PIN domain-containing protein: minibinder interface notes

A tyrosine on a helix of the target was the most distinctive feature of this site: a broad aromatic face with an arginine beside it, open to a binder's hydrophobic side chains. The target was a PIN domain-containing protein, and the binder was a 65-residue minibinder. Every structure and every binding outcome below was computed; none was measured.

Target sequence: MYIANIVDTVMFRSLGKQPNTHLQSLKRAVKAAETELWVPATIYRELADYGEGSPVNPYLDHAIGEGWVRVATPLPGDRSDDFDAVDDPVAKARHLTDASLNQQSKYPETNNWRDVSLVALTVRLFERNARIRVITHTADEGLAKACARIPPEFGYHEIRSRYYNPPQTAKHDFPTADSLTWDGP

Starting binder sequence: MISYFELSKKERKFHDKKQKEFNKAQKKLAKKHGLTKEEYMDLFFKLYFKYDEVIDEFIEENRKK

That tyrosine was target Y44, next to R45. In the starting model, F44, M41 and F45 on the binder's second helix packed around this pair. Q19, on the first helix, hydrogen-bonded to the backbone of target I64 and G65, with F22 packed alongside. Further along the second helix, Y48 and F49 covered target V71 to P74, and D52 formed a salt bridge with R70. The binder's N-terminal loop lay near target Y2 and E34. This was the first template.

1. The first variant combined E6->P in the N-terminal loop with F44->Y on helix 2. Once it was adopted, the binder was predicted to hold the target far more loosely, so the template stayed as it was. E6 had only grazed target M1, while F44 had packed on target Y44. The model gave no trustworthy placement for the variant, so its new contacts could not be read. Proline may have stiffened the loop unhelpfully, but the two swaps were not separated.

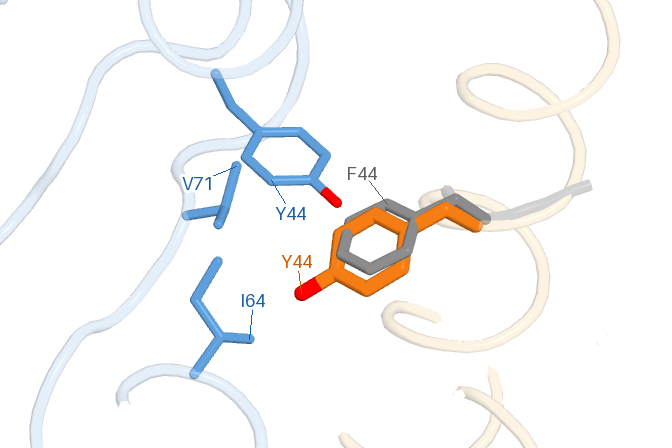
Close-up of F44->Y laid onto the earlier design's pose, with the old side chain gray, the new one orange and target Y44, I64 and V71 blue. In every panel, a dashed line is a polar contact in that particular model; only those that persist from model to model count as bonds in the text.

2. The next variant paired F22->L on helix 1 with Y40->E on helix 2. With both in place, the target was predicted to be held much more weakly, and the template was kept. F22 had packed on target I64 and G65, and Y40 on target Y50. Again the modelled pose was too uncertain to show what replaced them. Both swaps removed an aromatic ring, which may have mattered, though neither was tested alone.

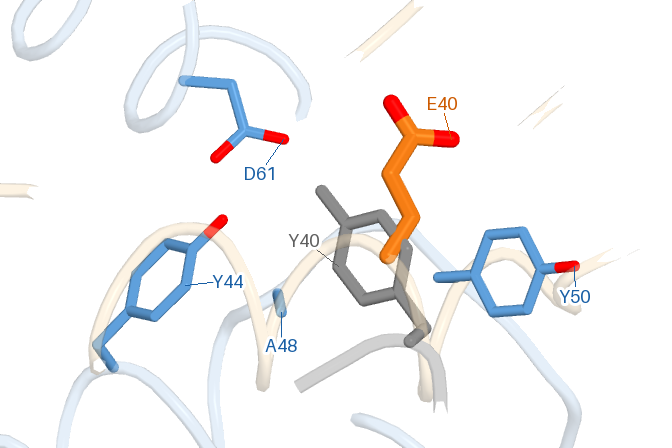
Close-up of Y40->E laid onto the earlier design's pose, with target Y44, A48, Y50 and D61.

3. This variant carried D52->R and E53->K, neighbors near the end of helix 2. The double-swap form was predicted to grip the target more tightly, and both swaps entered the template. The contacts did not explain it. D52 had made a salt bridge with target R70, whereas R52 put like charge close to that arginine; residue 53 had no steady contact before or after. Elsewhere, F45 gained packing on target Y44 but lost V71, and F5 moved off K31.

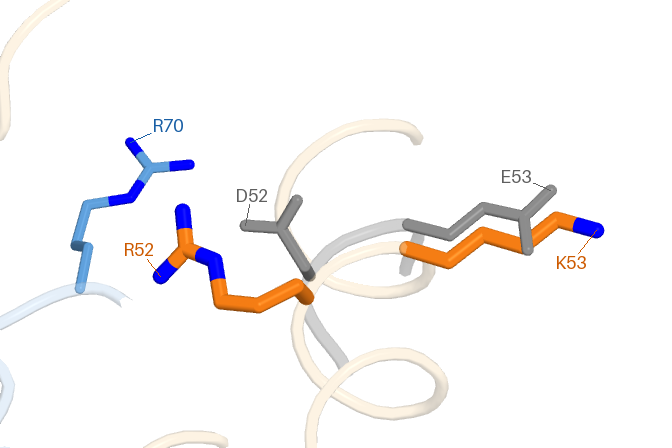
Close-up of D52->R and E53->K beside target R70.

4. A25->K on helix 1 was joined by F45->L on helix 2. Once this variant was adopted, the binder was predicted to bind more tightly, and both swaps were carried forward. K25, like A25, made no steady contact. L45 kept hold of target Y44 and added R45, giving up A41. Around it, Y40 gained a hydrogen bond to target D61, D42 a salt bridge with R45, and F44 packing on D61, while contacts from K32 and L35 to Y50 were lost. The smaller leucine may have eased the fit here, but A25->K was not ruled out as a contributor.

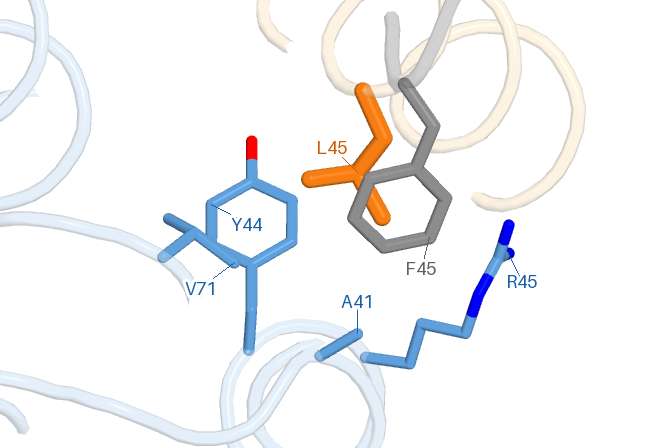
Close-up of F45->L with target A41, Y44, R45 and V71.

5. Against the new template, E6->K in the loop came with K37->E on helix 2. With this pair, the target was predicted to be held more weakly, and the template did not change. K37 had hydrogen-bonded to the backbone of target G51 and packed on V56. E37 kept V56 but lost the hydrogen bond and sat near D49, where two negative charges probably repelled each other. K6 lost the faint touch E6 had made on target Y2.

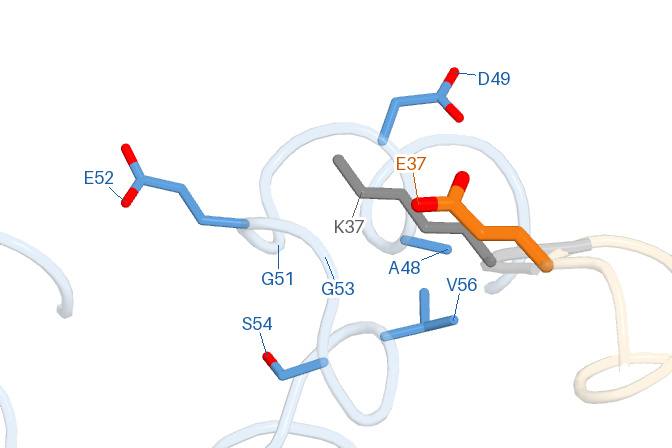
Close-up of K37->E with target A48, D49, G51, E52, G53, S54 and V56.

6. Q19->R on helix 1 was combined with D56->E on helix 2. This form was predicted to grip the target about as tightly as the template, which was retained. Q19 had hydrogen-bonded to the backbone of target I64 and G65 and packed on E66 and G67; R19 only packed on G65. F22 also lost its contacts, while E56 just reached R70. New bonds, including N23 to the backbone of G65 and a salt bridge from K37 to D49, may have offset the losses.

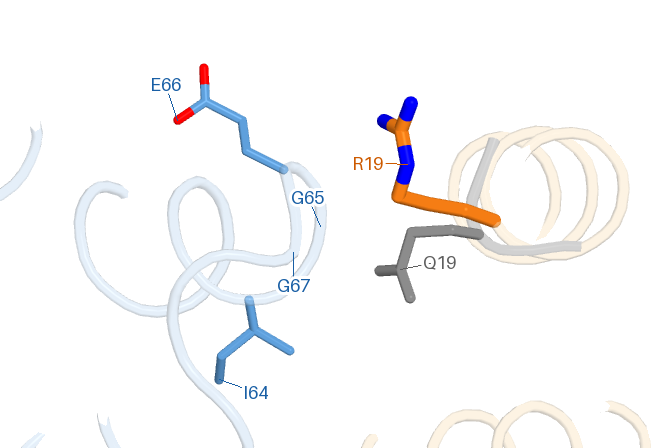
Close-up of Q19->R with target I64, G65, E66 and G67.

7. Two helix 2 swaps came next, F49->H and R52->Y. Once they were adopted, the binder was predicted to bind far more loosely, and the template stood. F49 had packed across target V71, A72, T73 and P74. H49 kept only V71 and T73, adding a hydrogen bond to the backbone of A72. Y52 packed on R70 in place of the like-charge pairing. Histidine, smaller and more polar than phenylalanine, was probably a poorer cover for this strand.

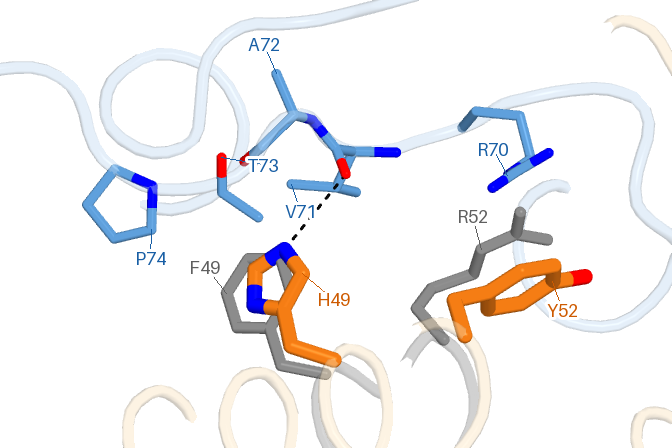
Close-up of F49->H and R52->Y with target R70, V71, A72, T73 and P74.

8. H15->D on helix 1 was tried with M41->V on helix 2. With both adopted, the target was predicted to be held equally tightly, so the template was left alone. M41 had packed on target Y44, R45 and A48; V41 kept the first two and lost A48. D15 reached R70 only faintly. Valine is shorter than methionine but still hydrophobic, which may be why the swap was tolerated.

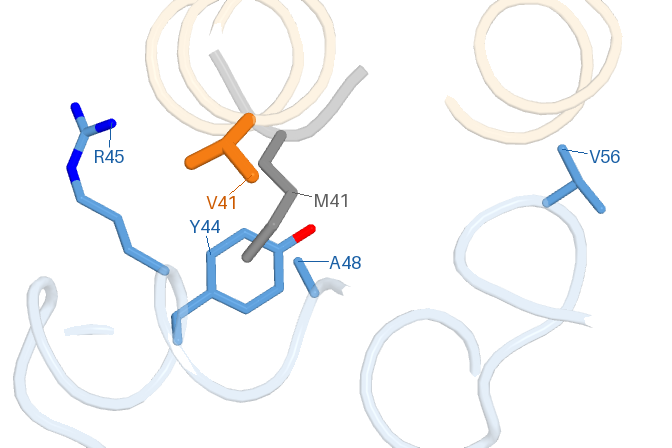
Close-up of M41->V with target Y44, R45, A48 and V56.

9. Q19->R returned, this time with S8->E in the N-terminal loop. The combined form was predicted to grip the target far less tightly, and it was not carried forward. R19 packed on target G65 and E66 but lost the backbone hydrogen bonds. Neither S8 nor E8 touched the target steadily, yet F5 nearby lost E34 and T35. Losing the glutamine's bonds probably did not help, but the same loss had come with an even result in variant 6, so it could not be the whole story.

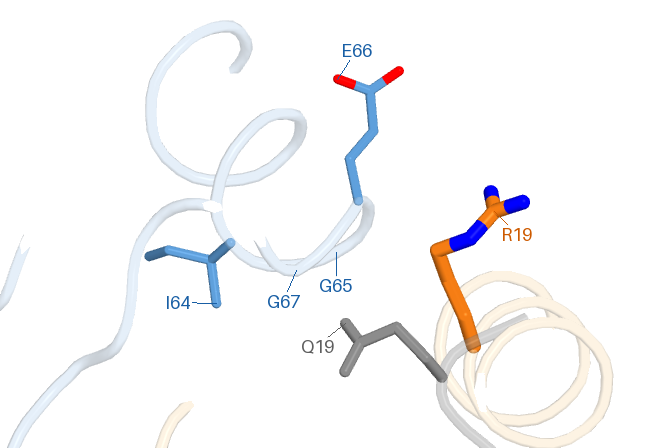
Close-up of Q19->R with target I64, G65, E66 and G67.

10. Q19->R was then paired with N62->L near the C-terminal end of helix 2. Once this variant was adopted, the binder was predicted to hold on far more loosely, and the template remained. N62 had made no steady contact with the target. No reliable arrangement came out of the model, so the contacts could not say which swap did the harm.

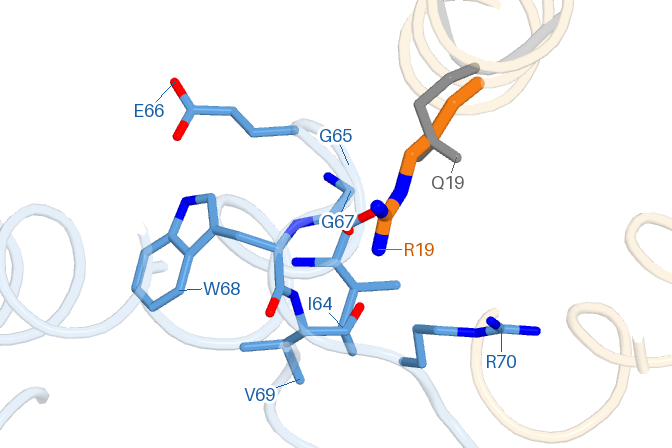
Close-up of Q19->R laid onto the earlier design's pose, with target I64, G65, E66, G67, W68, V69 and R70.

11. E6->P was combined with F22->K on helix 1. With these swaps, the target was predicted to be held much more weakly, and the template was unchanged. F22 had packed on target I64 and G65, and E6 had skimmed Y2. The variant's position on the target was not modelled with confidence. A charged lysine was probably a poor stand-in for an aromatic ring against isoleucine, though the proline may have contributed.

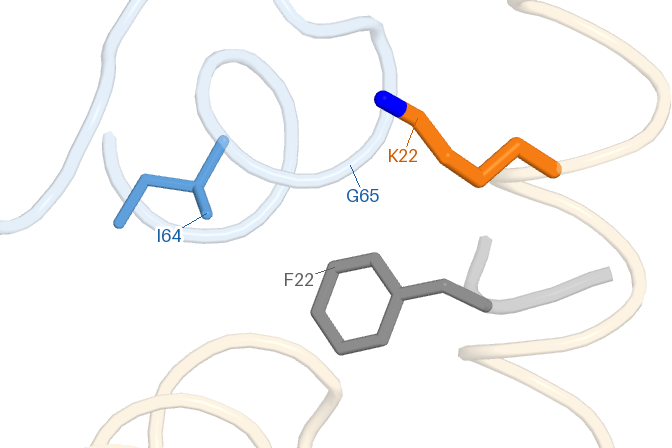
Close-up of F22->K laid onto the earlier design's pose, with target I64 and G65.

12. E38->Y and R52->L both fell on helix 2. This form was predicted to grip the target less tightly, and the template was kept. The local contacts did not explain why. E38 had only brushed target R45, whereas Y38 packed on A48 and hydrogen-bonded to D49. L52 lightly touched R70, V71 and T73, leaving no like charge near R70.

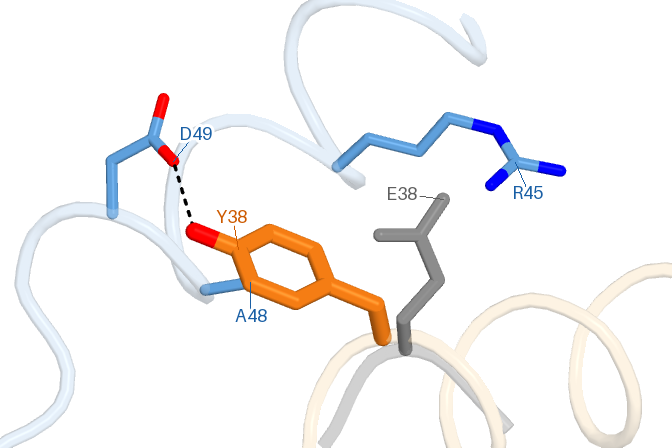
Close-up of E38->Y with target R45, A48 and D49.

13. F44->R was tested with R52->Y, again on helix 2. Once both were adopted, the binder was predicted to bind far more loosely, and neither was kept. F44 had packed on target Y44, D61 and I64. R44 hydrogen-bonded to Y44, formed a salt bridge with D61 and packed on V56, but lost I64. Y52 packed on R70. The new polar contacts probably did not repay the lost aromatic packing.

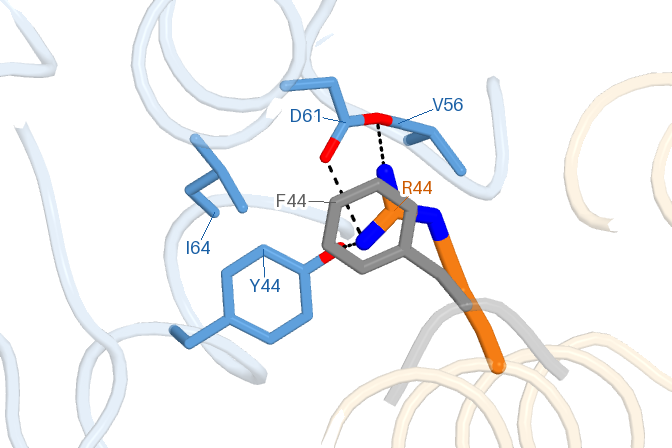
Close-up of F44->R with target Y44, V56, D61 and I64.

14. N23->Y on helix 1 accompanied Y40->N on helix 2. With this pair, the target was predicted to be held more weakly, and the template stayed. Y23 kept its packing on target G65 and added hydrogen bonds to the backbone of D61 and G65. Y40, however, had packed on P55 and D61 and hydrogen-bonded to D61, and N40 made no steady contact. The smaller asparagine probably left that patch uncovered.

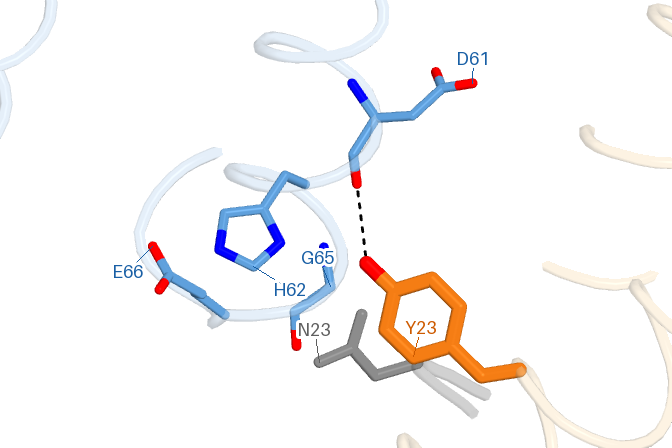
Close-up of N23->Y with target D61, H62, G65 and E66.

15. E6->V in the loop was joined by Y48->F on helix 2. The resulting form was predicted to grip the target far less tightly, and the template was retained. Y48 had packed on target I64 and V71 and hydrogen-bonded to the backbone of V71. F48 still packed there and on R70, but without its hydroxyl it lost the bond. The whole pose also shifted, so the cost could not be pinned to that bond alone.

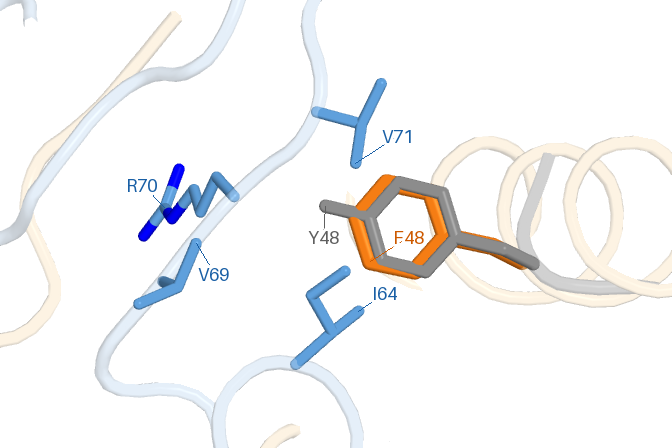
Close-up of Y48->F with target I64, V69, R70 and V71.

The best design overall was therefore the template set by variant 4, carrying A25->K, F45->L, D52->R and E53->K. It was predicted to bind better than the starting design.

Final binder sequence: MISYFELSKKERKFHDKKQKEFNKKQKKLAKKHGLTKEEYMDLFLKLYFKYRKVIDEFIEENRKK

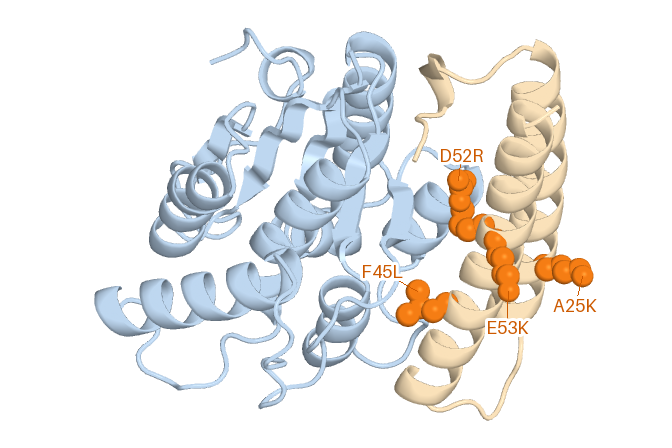
The whole final complex, with the target pale blue, the binder pale orange and the side chains that differ from the start shown as orange spheres.

What this target wants from a binder

The predictions favored a hydrophobic second helix over target Y44, R45, A48 and D61. Phenylalanine at 44 suited the patch, and both tyrosine and arginine there appeared in much weaker variants. Leucine at 45 came with a gain, and position 41 seemed to accept either methionine or valine. Tyrosine at 40 served D61 and P55 with both a ring and a polar group; glutamate and asparagine there accompanied losses.

Along target I64 to G67, the favored partners were an aromatic residue at 22 and glutamine at 19, which could bond to exposed backbone. Arginine at 19 was even at best and much worse in other company. Over V71 to P74, phenylalanine at 49 gave broad cover, and tyrosine at 48 added a backbone bond to its packing.

Near D49, a positive residue at 37 looked safer than a negative one. Near R70, charge matching was a poor guide: arginine at 52 arrived with a gain, while tyrosine and leucine there appeared only in weaker variants. Proline at 6 is best avoided, since both variants with it lost a dependable pose. Most of these lessons came from paired swaps, so they are leanings rather than rules.